Target, the polynucleotide kinase PNKP phosphatase domain-containing protein from Celeribacter: MSDRNFFRAPSVDATHAEDVLRLVDVHLGPVDIHLPDTGVLYCDIDGTLADIAHRRTYLERTPKDWKSFKSKLHLDHPVPEVISAVQSLRRAGWQIVLMTGRDAASRKVTRAWLKSHEVPYDAMFMRPDGDYRRDDLVKADLLAQARAEGYEPDLIFDDRDQVVAMWRAQGLFCIQVAEGDF

Starting design, a 73-residue minibinder: MSEKLKEKLEQFKKLIKKNVKDWLEDQKEVREEEGTDELTKEELKKMLKKIKKFAGVHIEFIKEKEEEAEEEE

Predicted complex (target, then binder):
């Protein structure tokens, strides 16, 4: 039997999904209290902090009604469970970095919405105006920008499959948020 | 521990387990596709430590909210 890589670190026996789930149970425990530690959270807005269902219908039209869709940001409903998690992390000393596919033209209305729903944050990185690329490509660029400003991520909240896959492909841990998960 | 608290903790544990499983499957797929080495035990431990940081903060928060709700009854 030939060895493929003599100098490779040993493979984790727990790379099998069931084994890793057992390790997660051991580390989290039934009621395990420990001192909070600090970190950096990257957090998405649309579909994560903000429920956008009320304006999604504008994108179901033919042609898509982007004007109406973008004009209704101020009416987004908060997702209280996610906002509470962000608030608790900030209270524990975590830095909160918002990573959003909303374009920079919406910065003012987005800041007002965040303030009205008491969402704390330390920085917000947005899609550049005129950049119509897929969210995953845009957010990969925003990752590089945030890292250049000293925000190395420890945890990410995001809801979109393609973006979650991009985060994980970078080796980052992303919790994919779905309605009612928190 | 109250029934409500147990439910919330179980829901949170399920969320973490699902996302760890999904993350591991994605790591395996990406590494195989790119021809890079398999995930090491050290890399897994680093990730579990980050998850534990978050879990500790959030579990404490869940407990505090449930205690406050019970006291206000």
């Amino acid at each position: 039997m030939s060895d493929r890589n003599f100098f490779r670190a040993p493979s984790v026996d727990a790379t099998h999904a069931e084994d890793v789930l057992r390790l997660v149970d051991v580390h989290l425990g039934p009621v395990d209290i420990h001192l909070p530690d600090t970190g950096v959270l990257y957090c998405d807005i649309d579909g994560t902090l903000a429920d956008i269902a009320h304006r999604r219908t504008y994108l179901e039209r033919t042609p898509k009604d982007w004007k109406s869709f973008k004009s209704k940001l101020h009416l987004d409903h908060p997702v209280p469970e996610v906002i509470s998690a962000v608030q608790s992390l900030r209270r524990a000393g975590w830095q909160i970095v918002l990573m959003t596919g909303r374009d920079a033209a919406s910065r003012k209305v987005t800041r007002a919405w965040l303030k009205s729903h008491e969402v704390p944050y330390d920085a917000m990185f947005m899609r550049p105006d005129g950049d119509y690329r897929r969210d995953d490509l845009v957010k990969a660029d925003l990752l590089a920008q945030a890292r250049a400003e000293g925000y190395e991520p420890d945890l990410i909240f995001d809801d979109r499959d393609q973006v979650v896959a991009m985060w994980r492909a970078q080796g980052l841990f992303c919790i994919q948020v779905a309605e009612g998960d928190f | 521990m109250s029934e409500k608290l147990k439910e919330k903790l179980e829901q949170f544990k399920k969320l973490i387990k699902k996302n760890v499983k999904d993350w591991l499957e994605d790591q395996k797929e990406v590494r195989e596709e790119e021809g890079t080495d398999e995930l090491t035990k050290e890399e897994l431990k680093k990730m579990l430590k980050k998850i534990k940081k978050f879990a500790g903060v959030h579990i404490e928060f869940i407990k505090e909210k449930e205690e406050e709700a019970e006291e206000e009854e």

The site on the target includes a hydrophobic surface formed by Leu155, Phe157 and Ile175 in strands and Phe173 and Phe182 in loops. Helices contribute Ala17 to Asp25, Glu81 to Ala92, and Arg168, while a loop supplies Leu35 to Thr38. The binder meets this site with two helices. All structures and effects on binding described here are computed predictions, not measurements.

Variant 1, p.Trp23Phe, is predicted to be advantageous and becomes the running best. In the binder's first helix, Trp23 packs against target Arg168 and Phe173 and hydrogen-bonds to the backbone of Leu172. Phenylalanine gives up that bond but lies against target Arg168, Gly171, Leu172 and Phe173, and a salt bridge appears between binder Lys50 and target Asp37. The smaller ring may fit this surface more closely.

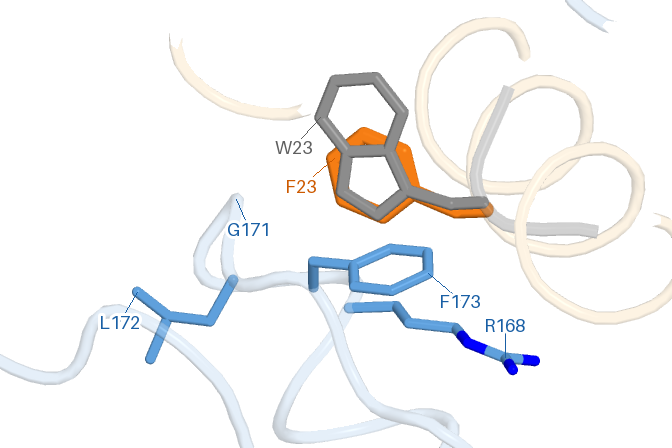
Close-up of p.Trp23Phe with target Arg168, Gly171, Leu172 and Phe173, showing the old side chain in gray, the new one in orange and target residues in blue. These views use one predicted model apiece and draw its polar contacts as dashes; the text follows the consensus of the predictions, so the two can differ.

Variant 2 adds p.Gly56Asp and is a better predicted binder, so both mutations are carried forward. Gly56, in the second helix, only grazes target Val31, and aspartate makes no lasting contact. The binder shifts, bringing its Lys49 onto target Leu35 and losing several contacts, including the new salt bridge. Replacing a flexible glycine may steady the helix, but the contacts do not explain the gain.

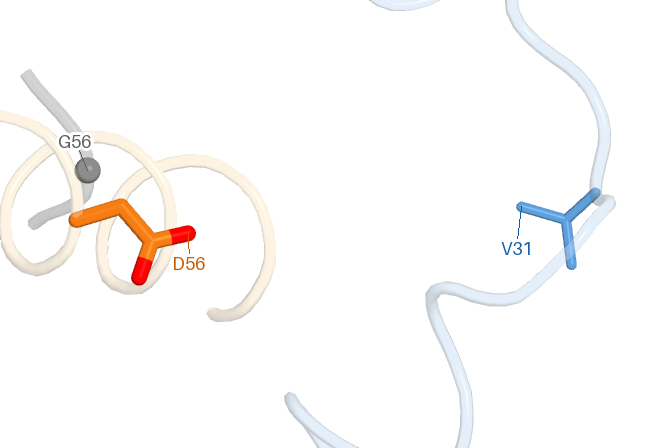
Close-up of p.Gly56Asp with target Val31.

Variant 3, p.Phe23Trp/p.Thr36Glu/p.Asp56Ser/p.Phe61Trp, is predicted to be tolerated, and the running best stands. Binder Trp23 recovers its backbone hydrogen bond, Ser56 touches target Val31, and loop position 36 still has no stable contact. Trp61 packs much as phenylalanine does and hydrogen-bonds to target Ser84. The pose also moves, and gains and losses among these mutations may cancel.

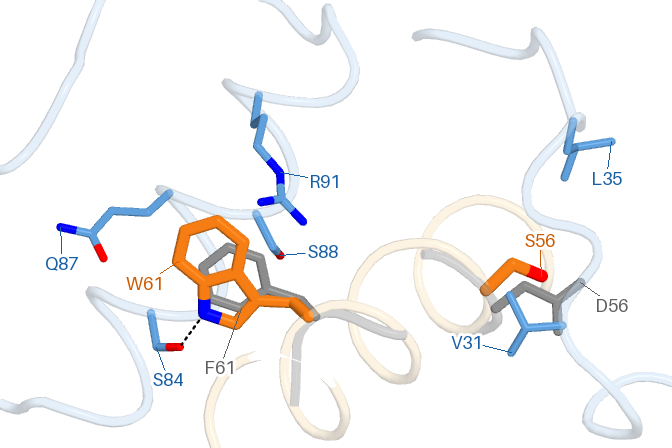
Close-up of p.Phe61Trp and p.Asp56Ser with target Val31, Leu35, Ser84, Gln87, Ser88 and Arg91, the old binder superposed on the new pose.

Variant 4, p.Lys52Thr, leaves predicted binding about the same and is not retained. The lysine, in the binder's second helix, rests on target Val24, Asp25 and Leu28, whereas the shorter threonine only brushes His27 and Pro30. The lysine's packing therefore seems to contribute little.

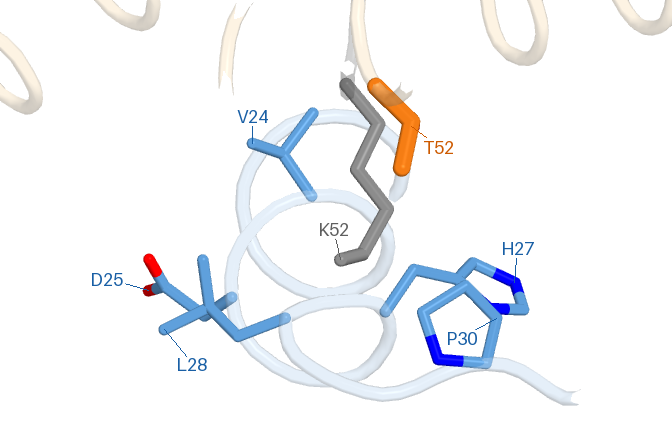
Close-up of p.Lys52Thr with target Val24, Asp25, His27, Leu28 and Pro30.

Variant 5, p.Val20Ala, is a much poorer predicted binder. Binder Val20, in the first helix, packs on target Phe173, which alanine scarcely reaches. Binder Leu48 also leaves target Val20, and binder Lys50 loses its hydrogen bond to the backbone of target Thr38. Removing two methyl groups probably opens a gap in the hydrophobic packing that positions both helices.

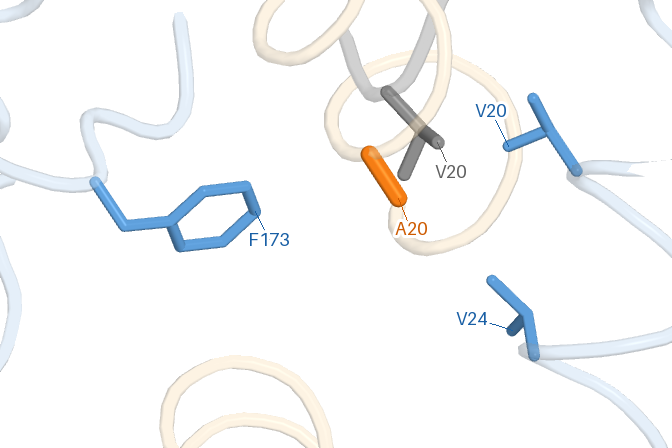
Close-up of binder p.Val20Ala with target Val20, Val24 and Phe173.

Variant 6, p.Glu64Asp, is predicted to be damaging. Either acid at this position in the second helix forms a salt bridge with target Arg91, so no lost contact accounts for the result. Glutamate's extra methylene may allow the pairing with less strain, and glutamate is generally the better helix former.

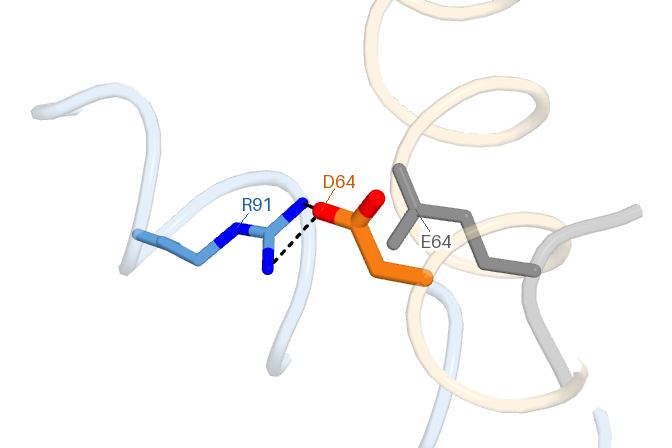
Close-up of p.Glu64Asp with target Arg91.

For variant 7, p.Lys46Gln, the prediction is severe damage to binding. Lys46, in the binder's second helix, lies against target Leu35. Glutamine holds no contact, and binder Lys49 comes away from Leu35 as well. The long aliphatic stem of Lys46 may help secure this target loop, although its charge could also matter.

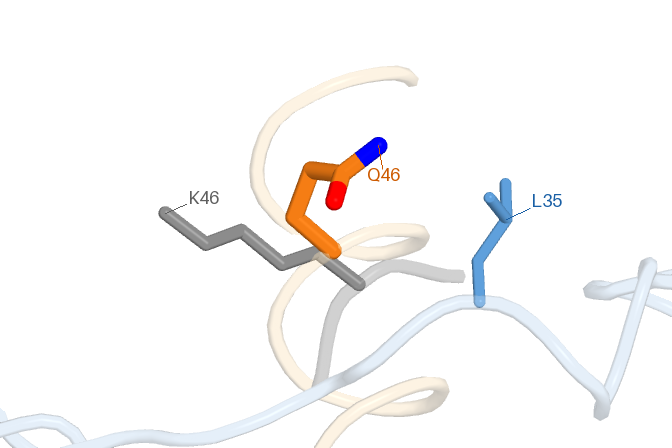
Close-up of p.Lys46Gln with target Leu35.

Variant 8, p.Phe23Glu, is predicted to be highly damaging. The phenyl ring covers target Arg168 and Gly171 to Phe173, but with glutamate the binder cannot be placed reliably. Despite the nearby arginine, an acid seems a poor substitute for an aromatic ring, probably because it brings charge to a largely nonpolar patch.

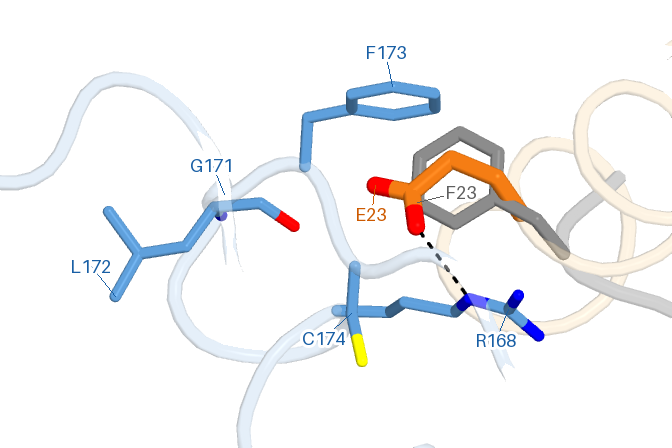
Close-up of p.Phe23Glu with target Arg168, Gly171, Leu172, Phe173 and Cys174.

Variant 9, p.Lys52Arg, is predicted to be neutral and is set aside. Arginine keeps the positive charge but gives up the packing on target Val24, Asp25 and Leu28. As with threonine, this costs little, suggesting a permissive position.

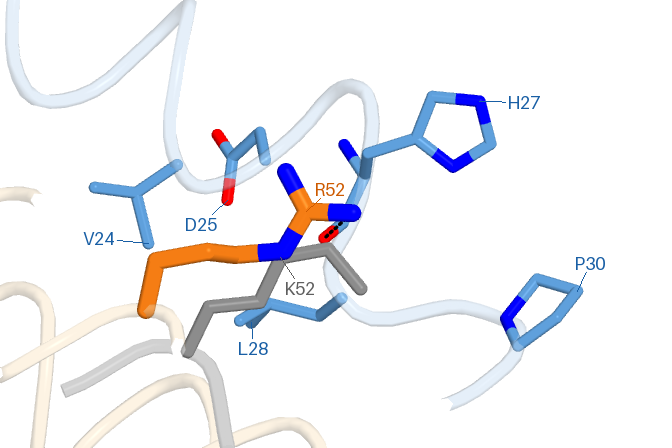
Close-up of p.Lys52Arg with target Val24, Asp25, His27, Leu28 and Pro30.

Variant 10, p.Gln27Glu/p.Lys49Trp/p.Lys52Arg/p.Phe61Lys, is a far poorer predicted binder, and its position on the target is uncertain. In the running best, binder Gln27 hydrogen-bonds to the backbone of target Arg168, Lys49 lies on target Leu28 and Leu35, and Phe61 covers target Ser84, Gln87, Ser88 and Arg91. Glutamate cannot normally donate a hydrogen bond, tryptophan adds bulk, and lysine replaces a ring with a positive charge near Arg91. Any of these could contribute, while p.Lys52Arg is tolerated alone.

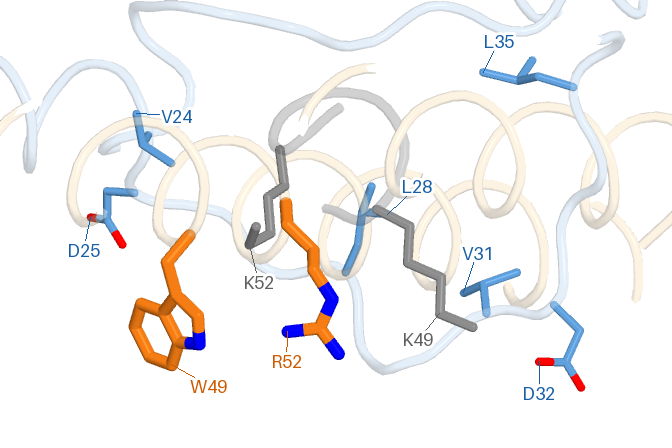
Close-up of p.Lys52Arg and p.Lys49Trp with target Val24, Asp25, Leu28, Val31, Asp32 and Leu35.

Variant 11, p.Lys49Ala, is predicted to be tolerated but does not replace the running best. Alanine loses the contacts with target Leu28 and Leu35. The pose adjusts, and binder Leu48 moves from target Val20 to Leu28, perhaps compensating. This suggests that the damage from p.Lys46Gln is not simply due to Lys49 leaving target Leu35.

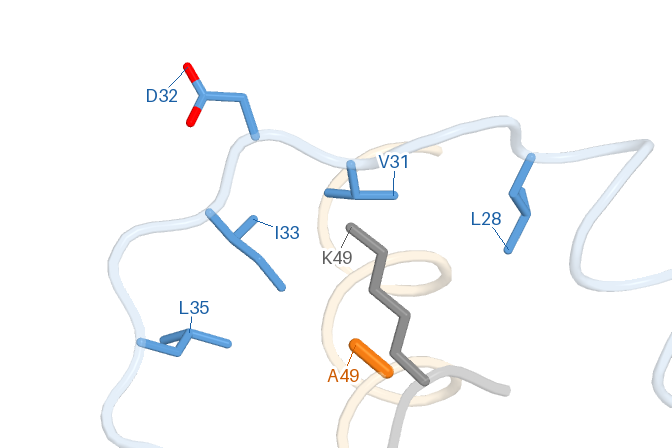
Close-up of p.Lys49Ala with target Leu28, Val31, Asp32, Ile33 and Leu35.

With variant 12, p.His58Asn, predicted binding falls sharply. His58, in the binder's second helix, packs on target Ser84 and Ala85 and hydrogen-bonds to Ser88, while asparagine keeps only the Ala85 contact. The binder shifts and gains contacts along its first helix, but its Phe54 leaves target Ala85 and its Leu48 and Lys50 lose contacts too. The imidazole appears to combine bulk and hydrogen bonding in a way the smaller amide cannot.

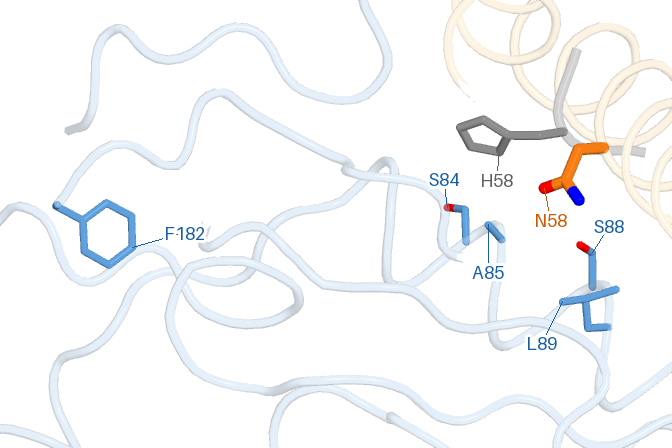
Close-up of p.His58Asn with target Ser84, Ala85, Ser88, Leu89 and Phe182.

Variant 13, p.Glu7Lys/p.Phe23Trp/p.Thr36Leu/p.Phe61Lys, is predicted to be severely damaging and yields no reliable placement. Binder Glu7 and Thr36 have no stable target contacts to lose, and Trp23 is accommodated in variant 3. Suspicion falls on p.Phe61Lys, which is shared with variant 10 and removes the ring beside target Arg91, but no variant tests it alone.

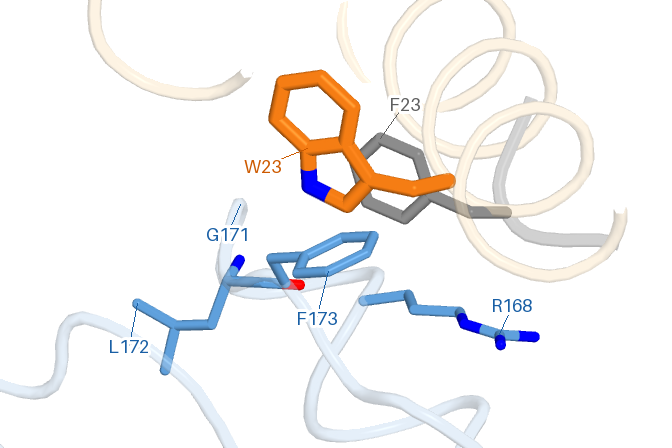
Close-up of p.Phe23Trp with target Arg168, Gly171, Leu172 and Phe173.

Variant 14, p.Lys21Leu/p.Ala55Val/p.Val57Ile/p.Phe61Tyr, is predicted to be advantageous, and all four mutations enter the running best. Binder Leu21 packs on target Val20, where lysine has no lasting partner. Binder Ile57 keeps valine's contacts with target Ser88 and Ala92 and also reaches Leu89 and Trp94. Tyr61 preserves the aromatic packing and adds a hydrogen bond to target Gln87, while position 55 still has no stable contact. As the pose shifts, binder Lys45 meets target Leu28 and binder Lys49 hydrogen-bonds to the backbone of target Ile33. Fuller hydrophobic packing and the new bonds plausibly help, but no single mutation can be credited.

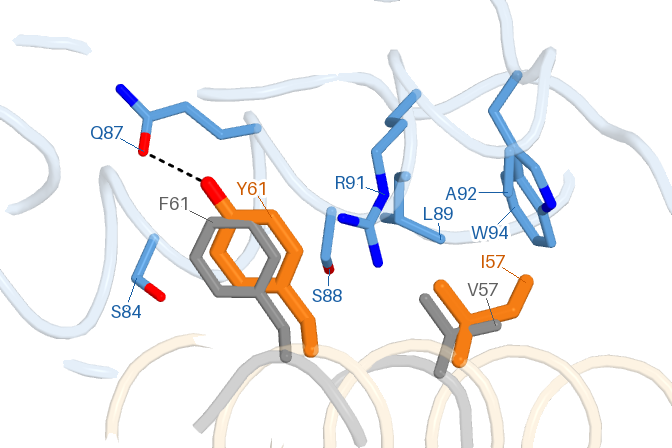
Close-up of p.Phe61Tyr and p.Val57Ile with target Ser84, Gln87, Ser88, Leu89, Arg91, Ala92 and Trp94.

Variant 15, p.Glu33Lys, makes no appreciable difference to predicted binding and is not kept. Neither residue at this first-helix position engages the target, which probably explains why reversing the charge matters so little.

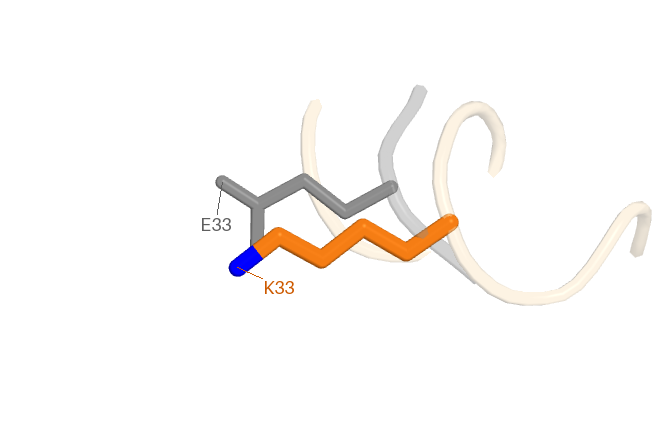
Close-up of p.Glu33Lys, with no target residue near enough to be drawn.

Variant 16, p.Lys53Arg, is predicted to be tolerated, leaving the running best unchanged. Both side chains extend from the second helix to pack against target Asp37 and form a salt bridge with it. Either long, positively charged residue appears to serve.

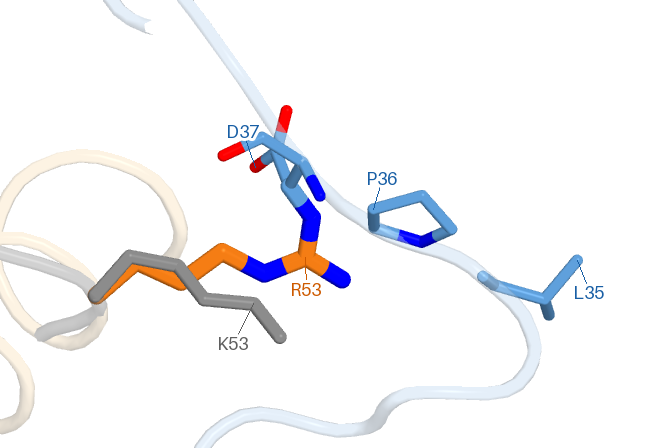
Close-up of p.Lys53Arg with target Leu35, Pro36 and Asp37.

Variant 17, p.Gln11Asn/p.Phe12Ala/p.Lys52Arg/p.Phe54Glu, is a much poorer predicted binder, with no dependable pose. In the running best, binder Gln11 only skims target Asp181, Phe12 packs on target Phe182, and Lys52 touches target Val24. Binder Phe54 sits among target Ala85, Leu89, Leu155, Phe157, Ile175 and Phe182. Placing a charge in that hydrophobic pocket is the likeliest cause, though the loss of the Phe12 ring may add to it and the effects cannot be separated.

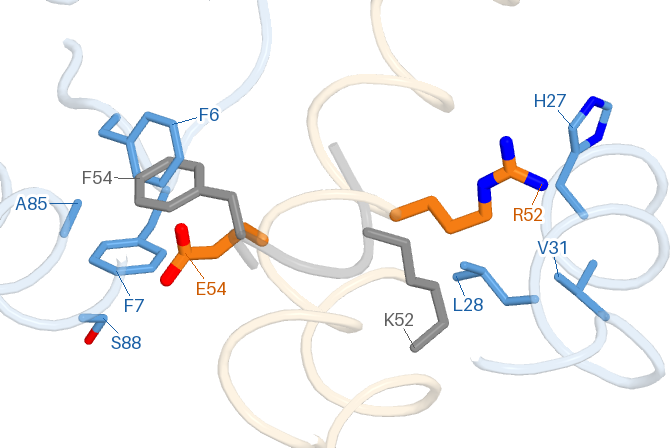
Close-up of p.Phe54Glu and p.Lys52Arg with target Phe6, Phe7, His27, Leu28, Val31, Ala85 and Ser88.

The best design overall is variant 14, which differs from the start by p.Lys21Leu/p.Trp23Phe/p.Ala55Val/p.Gly56Asp/p.Val57Ile/p.Phe61Tyr. It is a far better predicted binder than the starting design, and its interface is modelled with confidence.

Its sequence is: MSEKLKEKLEQFKKLIKKNVLDFLEDQKEVREEEGTDELTKEELKKMLKKIKKFVDIHIEYIKEKEEEAEEEE

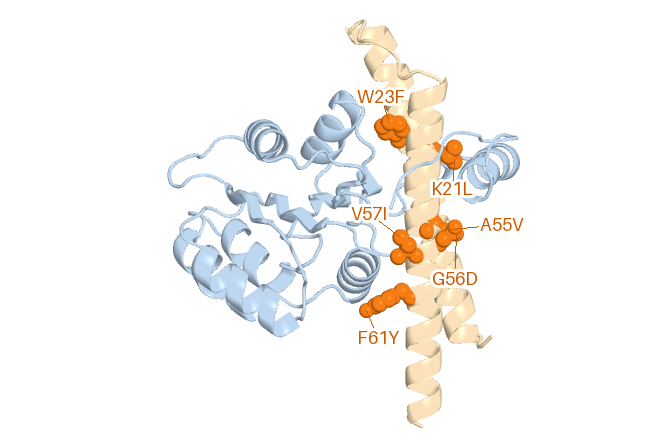
The whole complex of the best design, with the target in pale blue, the binder in pale orange and side chains that differ from the start as orange spheres.

Against this target, the predictions favor a hydrophobic center built from both binder helices. The first supplies Val20 and an aromatic residue at 23, preferably phenylalanine, against target Phe173. The second places Phe54 in the pocket around target Leu155, Phe157 and Ile175, with Ile57 reaching target Leu89 and Trp94 and an aromatic residue at 61 along the helix bearing target Gln87 and Arg91. Binder Leu21 on target Val20 is also favored, although the evidence for positions 21, 54, 57 and 61 comes only from combined mutations.

Around this center, the predictions favor binder His58 at target Ser88, Lys46 against target Leu35, Glu64 paired with target Arg91, and lysine or arginine at 53 opposite target Asp37. Aspartate is preferred to glycine at binder position 56, and positions 33, 49 and 52 accept the single substitutions tried. The changes to avoid are shortening binder Val20, His58 or Glu64, exchanging Lys46 for glutamine, and putting a charged side chain in place of the aromatic ring at 23 or, probably, at 54 and 61.